# Fitting an antibody to a BrnT family toxin

The surface this antibody Fv covers includes a stretch of strands with hydrophobic side chains, a helix rich in charged residues, and neighboring loops. It belongs to a BrnT family toxin from an unclassified Sphingobium. All structures and effects described here come from computation, and none has been confirmed by experiment.

Target sequence: MRIEYDPSKRQKTLDARGLDFESIVMMFDRFHLIRTDERKDYGEVRYIMLGLLDERPVICVWTPRGDAIRVISMRIADDDEREIYWRELDRSR

Starting antibody: VH: EVQLVESGGGLVQPGGSLRLSCAASEFPISLYAMSWVRQAPGKGLEWVSVILVSGKTYYADSVKGRFTISRDSSKNTLYLQMNSLRAEDTAVYYCARQEFLPFLDYWGQGTLVTVSS VL: DIQMTQPPSPLFASVGDRVTITCRASQSIKRDLAWYQQKPGKAPKLLIYKANKLDSGVPSRFSGSGSETEFTLTISSLQPDDFATYYCQQDLDYPYTFGQGTKVEIK

The two are predicted to dock like this:
């Protein structure tokens, strides 16, 4: 899977949050939830993923680009999102 | 815009069967937990069933064993198979979409099921 | 099952009134509570989730509070558009039970 992103945004996110956009591939290998990002009309389909990195729930926004995906943003899940991640994982078993 | 459109309601005799459909637009139903909620005439809302993203299902005790929730991702459609129908199953049936948090953010307009002799 | 109890309907109010609707859970549901508005002939509409967070586009006169077993929906100044039935729903555990509804009527 090819990963695209804005290189300066990737570096800023890595420096500020310790989250690497390239790590999105590992999120797809673990339990994850995906939603369409409907917060506004972006002129493209965007997805919000709640997944797991380094045993911590993470929110990632991404969009398809042909055979690749473009990572838009990545952040640690808040308390409510974290609770949902573990609860939905337990329910999916 | 997100839309959910239910169909398949109608008049049926006790012991009969119906299959409800809910066609979704503007989002893939495979990415969301999807629920059925019903409302008997003049009564409150009653949660009926959910299918999770994983495919796991849950049912209210009042319908367990008689109703089956399913989906067809290729048709972007949610289903409710209702068997062994009873008078107390008479209601407007809504399909609804669940967010990451388990509240129901979009609802269809409902389809009426009447179970009567 | 977690039972949700709302006060008897109807609740009579006038435009401009502060309206408070309560919802009580039979056991702790933490903050896992949503509020819905339903007008006659229409599907329910989400107002509030996680006890106190407004859904997008919901007027700021609506607010929610509470935790554990006792929850409140408040309309700070009732508008003509707010005459409707309001349902609470716990979303901690299946089955996600609703309260019986509180109808706000003009008086």
């Amino acid at each position: 899977m090819r990963i695209e992103y804005d290189p300066s945004k990737r570096q800023k996110t890595l420096d500020a949050r310790g989250l690497d956009f390239e790590s999105i591939v590992m999120m797809f290998d673990r339990f994850h939830l995906i939603r369409t990002d409907e917060r506004k009309d972006y002129g493209e389909v965007r997805y919000i993923m709640l997944g797991l990195l380094d045993e911590r729930p993470v929110i990632c926004v991404w969009t398809p680009r042909g055979d690749a995906i473009r990572v838009i943003s990545m952040r640690i899940a808040d308390d409510d999102e974290r609770e949902i991640y573990w609860r939905e994982l337990d329910r999916s078993r | 815009e997100v839309q959910l459109v239910e169909s398949g309601g109608g008049l049926v005799q006790p012991g009969g069967s119906l299959r409800l459909s809910c066609a979704a637009s503007e989002f893939p139903i495979s990415l969301y937990a999807m629920s059925w909620v019903r409302q008997a005439p003049g009564k409150g809302l009653e949660w009926v069933s959910v299918i999770l993203v994983s495919g796991k299902t849950y049912y209210a005790d009042s319908v367990k064993g008689r109703f089956t929730i399913s989906r067809d991702s290729s048709k972007n459609t949610l289903y409710l198979q209702m068997n062994s129908l009873r008078a107390e199953d008479t209601a407007v049936y809504y399909c609804a979409r669940q967010e990451f948090l388990p509240f129901l953010d979009y609802w269809g307009q409902g389809t009426l099921v009447t179970v009567s002799s | 099952d977690i039972q949700m109890t709302q006060p008897p309907s109807p609740l009579f109010a006038s435009v401009g009134d502060r309206v408070t609707i309560t919802c009580r859970a039979s056991q702790s549901i933490k903050r896992d509570l949503a509020w819905y508005q339903q007008k006659p002939g229409k599907a329910p509409k989400l107002l509030i989730y996680k006890a106190n967070k407004l859904d997008s586009g919901v007027p700021s006169r609506f607010s929610g509070s509470g935790s554990e077993t006792e929850f409140t929906l408040t309309i700070s100044s009732l508008q003509p558009d707010d005459f409707a039935t309001y349902y609470c729903q716990q979303d901690l555990d299946y089955p996600y039970t609703f309260g019986q509804g509180t109808k706000v009527e003009i008086k």

Residues are numbered sequentially along each chain, without an antibody numbering scheme. Each design is compared with the parent, the best design up to that point.

## The heavy-chain loops

What does heavy-chain S54M do in CDR-H2? It is predicted to diminish binding sharply. Serine lies against the target's Ser92, whereas the methionine design cannot be placed reliably on the target. That leaves no contacts to explain the loss, and the starting antibody remains the parent.

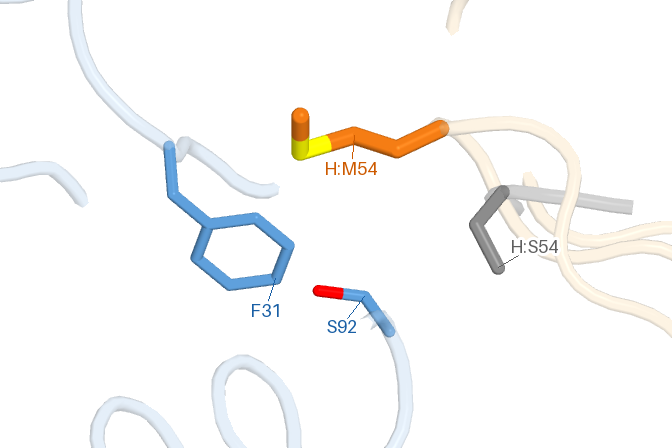
Heavy-chain S54M near target Phe31 and Ser92, with the old side chain gray, the new one orange and target residues blue. The close-ups each come from a single predicted structure, whose polar contacts are dashed; the text goes by what most predictions agree on, which may be fewer bonds.

How does heavy-chain L31F/Y32F fare together with light-chain D32M? The combination is predicted to diminish binding greatly and is dropped. In the parent, heavy-chain Leu31 rests on target Ile34 and Tyr47, while heavy-chain Tyr32 meets target Arg35 and hydrogen-bonds to the Thr36 backbone. Light-chain Asp32 forms a salt bridge with target Arg87, though it also sits near the like-charged Glu83. The new arrangement is uncertain, and no single change can be blamed.

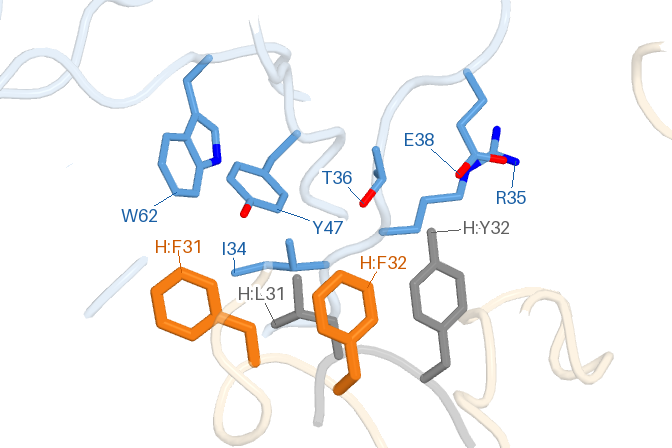
Heavy-chain L31F/Y32F with target Ile34, Arg35, Thr36 and Tyr47.

What about heavy-chain L101F in CDR-H3? This change is predicted to boost binding greatly, and the design becomes the parent. Leucine touches only Ile84 on the target helix, but phenylalanine also reaches Asp80 and Glu81. The broad ring probably covers the helix better, since even charged residues offer carbon atoms to lean against.

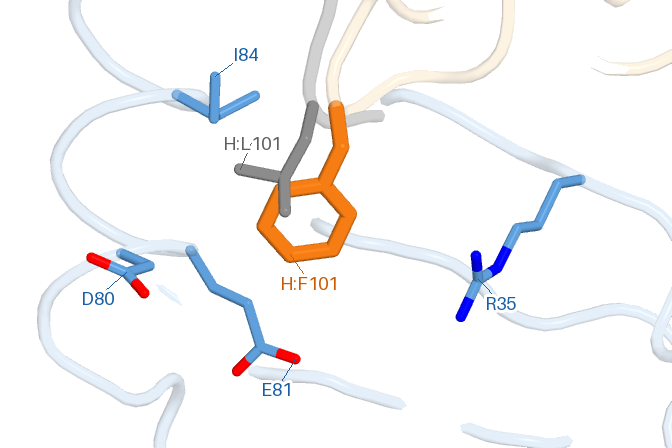
Heavy-chain L101F with target Asp80, Glu81 and Ile84.

How does the interface take heavy-chain Y32R in CDR-H1? Binding is predicted to diminish steeply, so tyrosine stays. Arginine still lies against target Arg35 but loses the hydrogen bonds to Thr36, and heavy-chain Phe100 picks up target Ile48. Replacing an aromatic ring with a positive charge beside another arginine is a plausible source of the penalty.

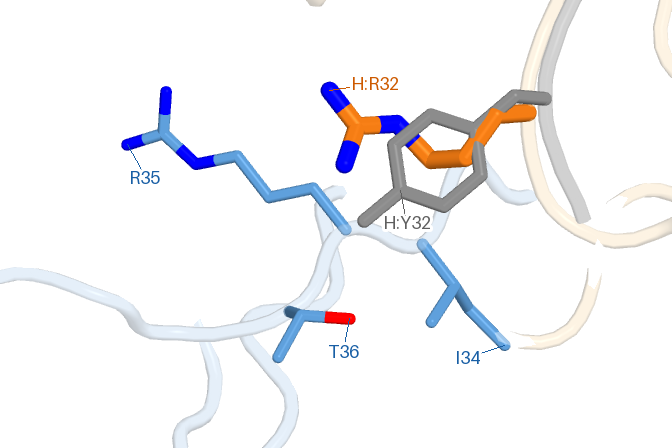
Heavy-chain Y32R with target Ile34, Arg35 and Thr36.

What happens with heavy-chain I29L/L31Y/Y32F, all in the same loop? The set is predicted to boost binding and is carried forward. Position 29 has no steady target contact before or after. Heavy-chain Tyr31 keeps target Ile34 and Tyr47 and adds Trp62. Heavy-chain Phe32 gives up the bonds to target Thr36 but lies against Ile34, Arg35 and Tyr47, while heavy-chain Arg97 now bonds to Thr36. Heavy-chain Leu52 and Lys56 also gain contact with target Ser92.

Wider aromatic contact may explain the gain, although the credit belongs to the whole set. The Thr36 bonds from position 32 appear dispensable here, which suggests that arginine's problem is its charge or its lack of a ring.

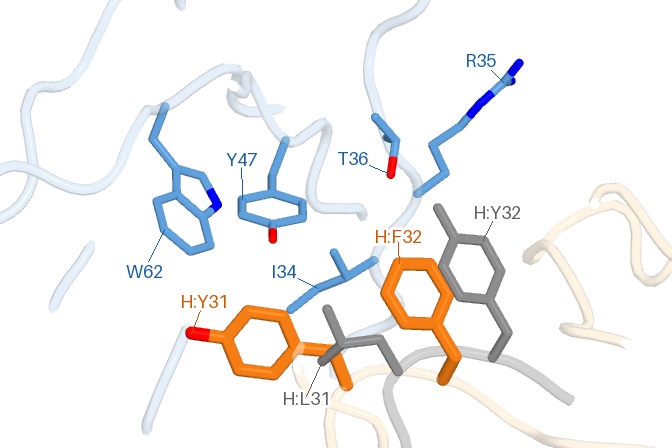
Heavy-chain L31Y/Y32F with target Ile34, Arg35, Thr36, Tyr47 and Trp62.

## The light-chain loops and CDR-H3

Does light-chain K30R in CDR-L1 make a difference? Predicted binding is essentially unchanged, and lysine stays. Either residue forms a salt bridge with target Glu83, but arginine also comes near the like-charged Arg87. Contacts from heavy-chain Phe32 to target Tyr47 and light-chain Ser56 to target Glu38 drop out without evident cost.

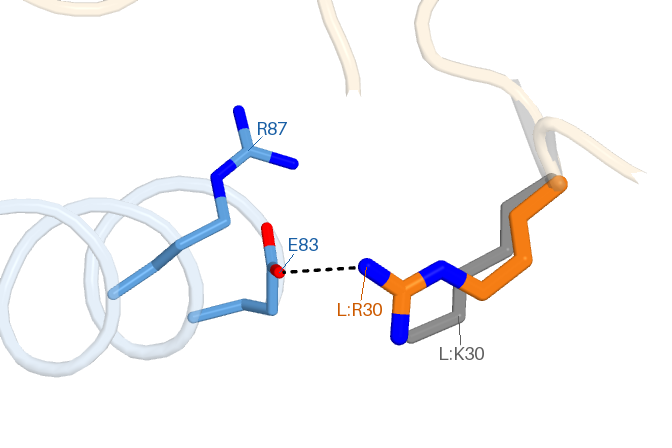
Light-chain K30R with target Glu83 and Arg87.

What follows from heavy-chain F100M/F101L/P102F? These CDR-H3 changes are predicted to diminish binding severely and are discarded. The parent's Phe100 nestles among target Leu33, Ile34, Arg35, Ile48, Leu50 and Ile84. Its Phe101 covers the helix, which Pro102 only grazes. No dependable placement emerges for the new design. It undoes the earlier gain at position 101, but the other changes may contribute too.

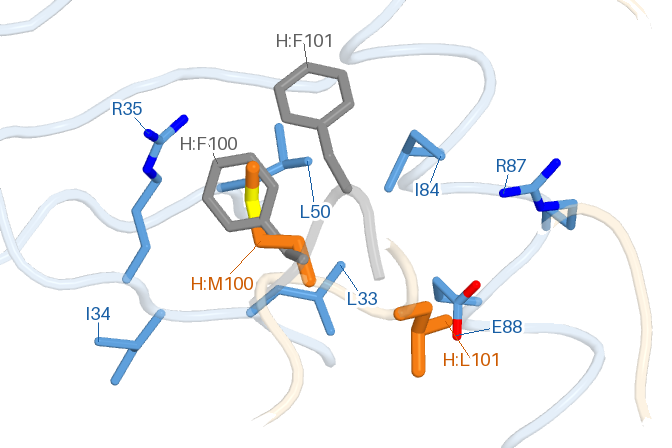
Heavy-chain F100M/F101L, overlaid on the parent's pose, with target Leu33, Ile34, Arg35, Leu50 and Ile84.

How does light-chain K50N in CDR-L2 compare? It is predicted to diminish binding, so the parent stands. Lysine rests against target Asp80 and pairs with Glu83, whereas asparagine makes no lasting contact. Heavy-chain Phe100 also loses target Ile48, and Phe101 loses Asp80. A short, neutral side chain probably lacks the reach and charge suited to this acidic patch.

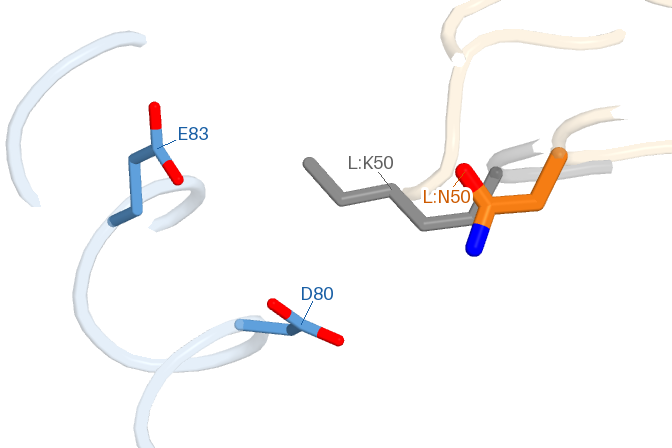
Light-chain K50N with target Asp80 and Glu83.

What is the effect of heavy-chain F100P? A large drop in binding is predicted, and phenylalanine is retained. Proline keeps target Leu33, Ile34 and Arg35 but cannot reach Ile48, Leu50 or Ile84. Next to it, heavy-chain Glu99 loses its salt bridge to target Arg35, and Phe101 loses Asp80 and Glu81. Proline likely underfills the hydrophobic site, and its constrained backbone may disturb the loop.

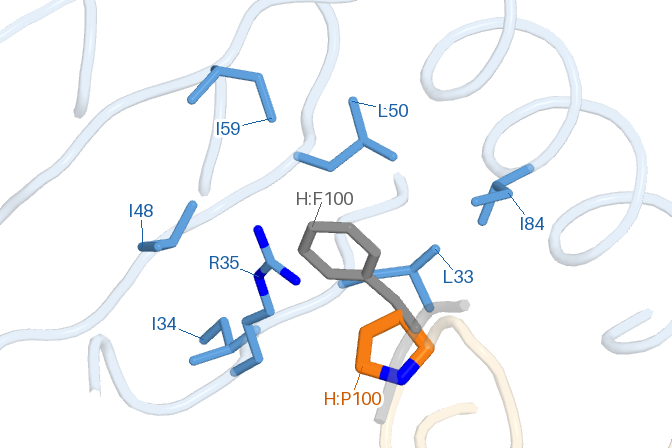
Heavy-chain F100P with target Leu33, Ile34, Arg35, Ile48, Leu50 and Ile84.

And light-chain Y94I in CDR-L3? It leaves predicted binding about level and is not adopted. Isoleucine lies against target Arg91 as tyrosine does, so a ring seems unnecessary here. Among other shifts, light-chain Lys50 loses its salt bridge with target Glu83, a hint that this bridge alone does not account for the lysine's value.

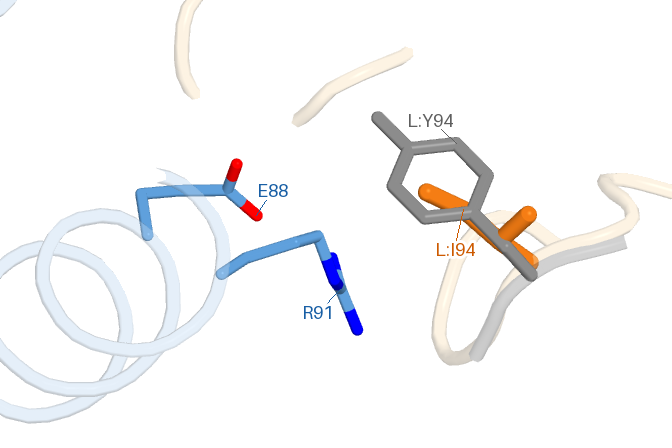
Light-chain Y94I with target Glu88 and Arg91.

What does the nearby light-chain L92I bring? No real change in binding is predicted, and leucine stays. Both residues hydrogen-bond to target Arg91 through their own backbone, an interaction that a similar side chain can readily preserve.

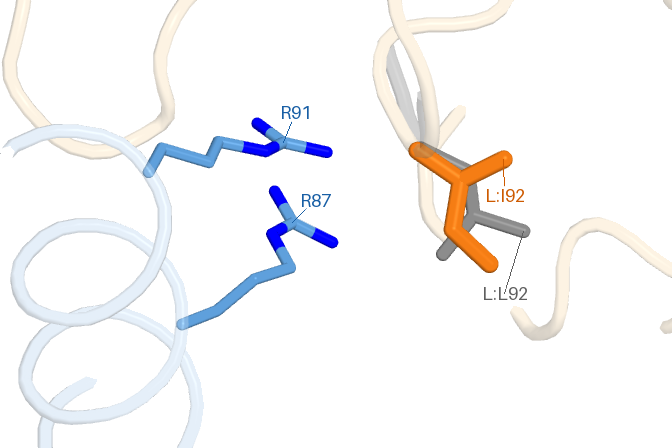
Light-chain L92I with target Arg87 and Arg91.

## CDR-H3 and the rim of the interface

What comes of shortening an acid with heavy-chain E99D? The change is predicted to boost binding, making this design the parent. Like glutamate, aspartate lies against target Arg35 and forms a salt bridge with it, so the contacts do not explain the gain. The shorter side chain may give up less flexibility when it pairs.

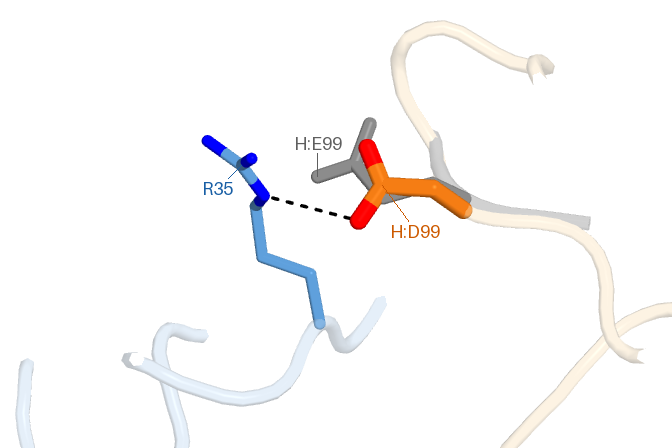
Heavy-chain E99D with target Arg35.

How does heavy-chain S54M behave in the current parent? This time predicted binding holds steady, and serine is kept. Methionine gives up a hydrogen bond to the backbone of target Ser92, still touches that residue and adds target Phe31, perhaps an even trade. Given the large drop in the starting antibody, its effect seems to depend on the surrounding design.

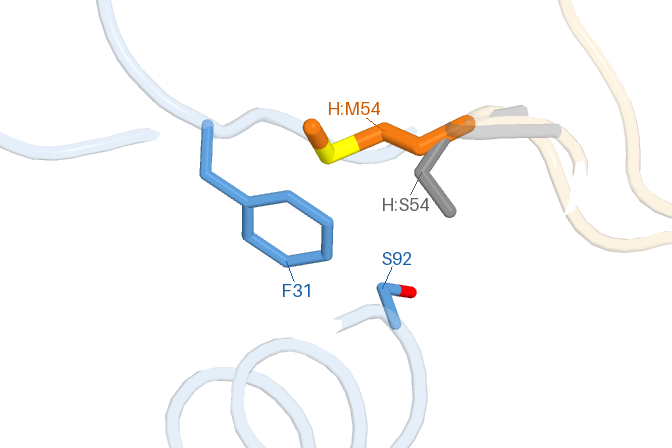
Heavy-chain S54M with target Phe31 and Ser92.

What does light-chain K30R do in this setting? Again it is predicted neither to boost nor to diminish binding, and it is left out. The salt bridge to target Glu83 persists, and arginine again approaches Arg87. Either positive side chain appears to serve.

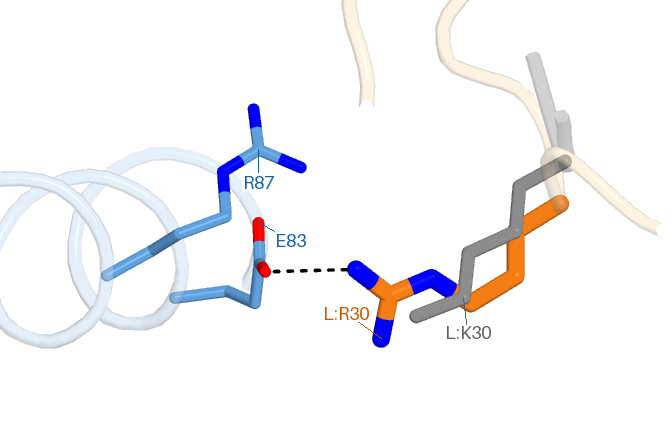
Light-chain K30R with target Glu83 and Arg87.

How about light-chain S56R in CDR-L2? Predicted binding stays much the same, so the parent is retained. Serine bonds to the backbone of target Glu38, while arginine lies along Glu38 and Arg39 and bonds to the Arg39 backbone. Extra contact with a target loop need not bring a gain.

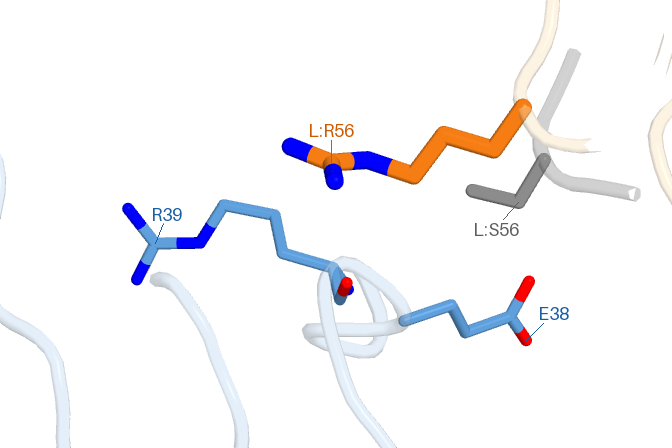
Light-chain S56R with target Glu38 and Arg39.

Where does heavy-chain K56Q/D99I/P102Q lead? It is predicted to diminish binding drastically and is set aside. In the parent, heavy-chain Lys56 touches target Ser92 and bonds to the Arg93 backbone, Asp99 pairs with target Arg35, and Pro102 brushes target Arg87. The new design's position on the target is unresolved. Isoleucine cannot form the Arg35 salt bridge, but that is only one possible cause.

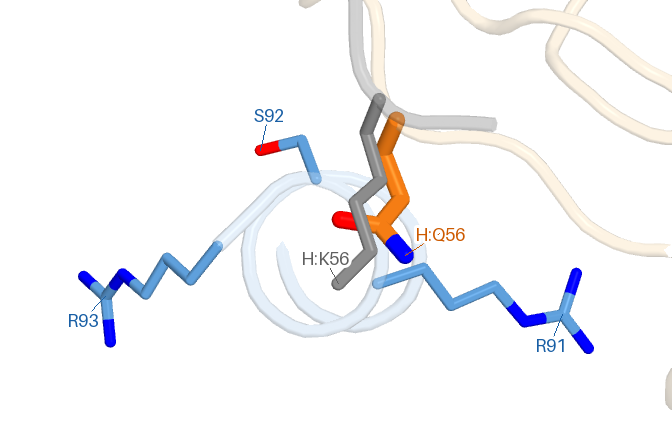
Heavy-chain K56Q with target Arg91, Ser92 and Arg93.

What does heavy-chain P102I do alone? Binding is predicted to diminish, and proline stays. Proline only skims target Arg87, and isoleucine only skims Arg35. Farther away, heavy-chain Phe32 loses target Ile34, and light-chain Lys53 loses its salt bridge with target Asp80. Proline may therefore matter mainly by shaping CDR-H3.

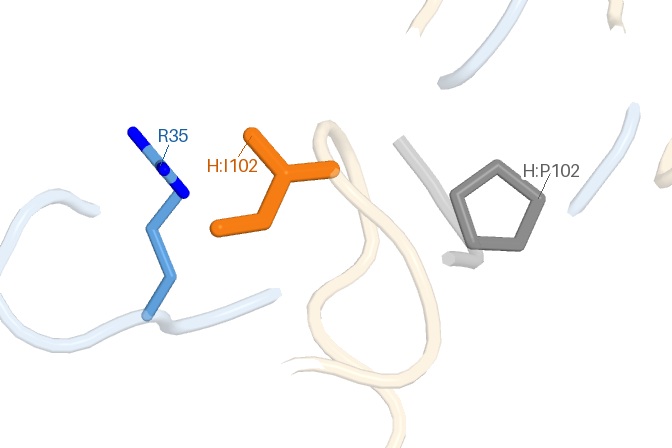
Heavy-chain P102I near target Arg35, with the parent overlaid on the new pose.

What about heavy-chain F100E? It is predicted to diminish binding heavily and is not kept. Phenylalanine sits among target Leu33, Ile34, Arg35, Ile48 and Leu50, while the glutamate design yields no trustworthy arrangement. Like proline, glutamate probably cannot replace a large nonpolar ring, and burying its charge would add a cost.

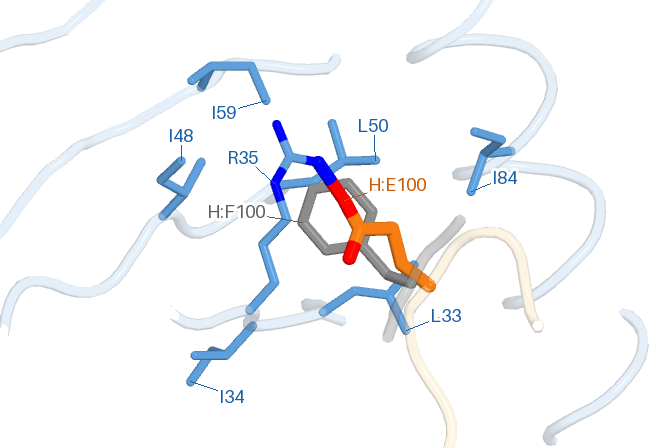
Heavy-chain F100E with target Leu33, Ile34, Arg35, Ile48 and Leu50.

## What this target wants

The best design carries heavy-chain I29L/L31Y/Y32F/E99D/L101F and the original light chain. It is predicted to bind far better than the starting antibody, with a confidently modelled interface.

Final antibody: VH: EVQLVESGGGLVQPGGSLRLSCAASEFPLSYFAMSWVRQAPGKGLEWVSVILVSGKTYYADSVKGRFTISRDSSKNTLYLQMNSLRAEDTAVYYCARQDFFPFLDYWGQGTLVTVSS VL: DIQMTQPPSPLFASVGDRVTITCRASQSIKRDLAWYQQKPGKAPKLLIYKANKLDSGVPSRFSGSGSETEFTLTISSLQPDDFATYYCQQDLDYPYTFGQGTKVEIK

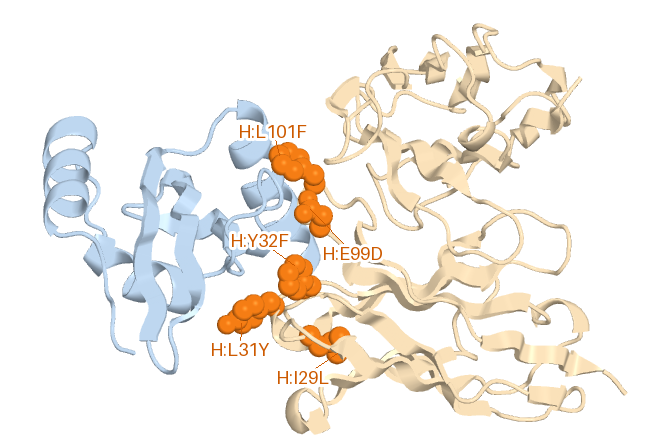
The final complex, with the target pale blue, the antibody pale orange and side chains that differ from the start as orange spheres.

The predictions favor aromatic side chains over the target's strands and adjoining helix. Heavy-chain Phe100 covers the patch around target Leu33, Ile48 and Leu50, and heavy-chain Phe101 reaches target Glu81 and Ile84. Heavy-chain Tyr31 and Phe32, favored as part of a set with Leu29, cover the area around target Ile34 and Tyr47.

Around these rings, the predictions favor a short acid at heavy-chain 99 for target Arg35, proline at heavy-chain 102, and lysine at light-chain 50 near target Asp80. Light-chain 30 accepts lysine or arginine opposite target Glu83, and light-chain 56, 92 and 94 tolerate the replacements tried.

The changes to avoid, by these predictions, are proline or glutamate at heavy-chain 100, arginine at heavy-chain 32, isoleucine at heavy-chain 102 and asparagine at light-chain 50. Methionine at heavy-chain 54 is at best neutral.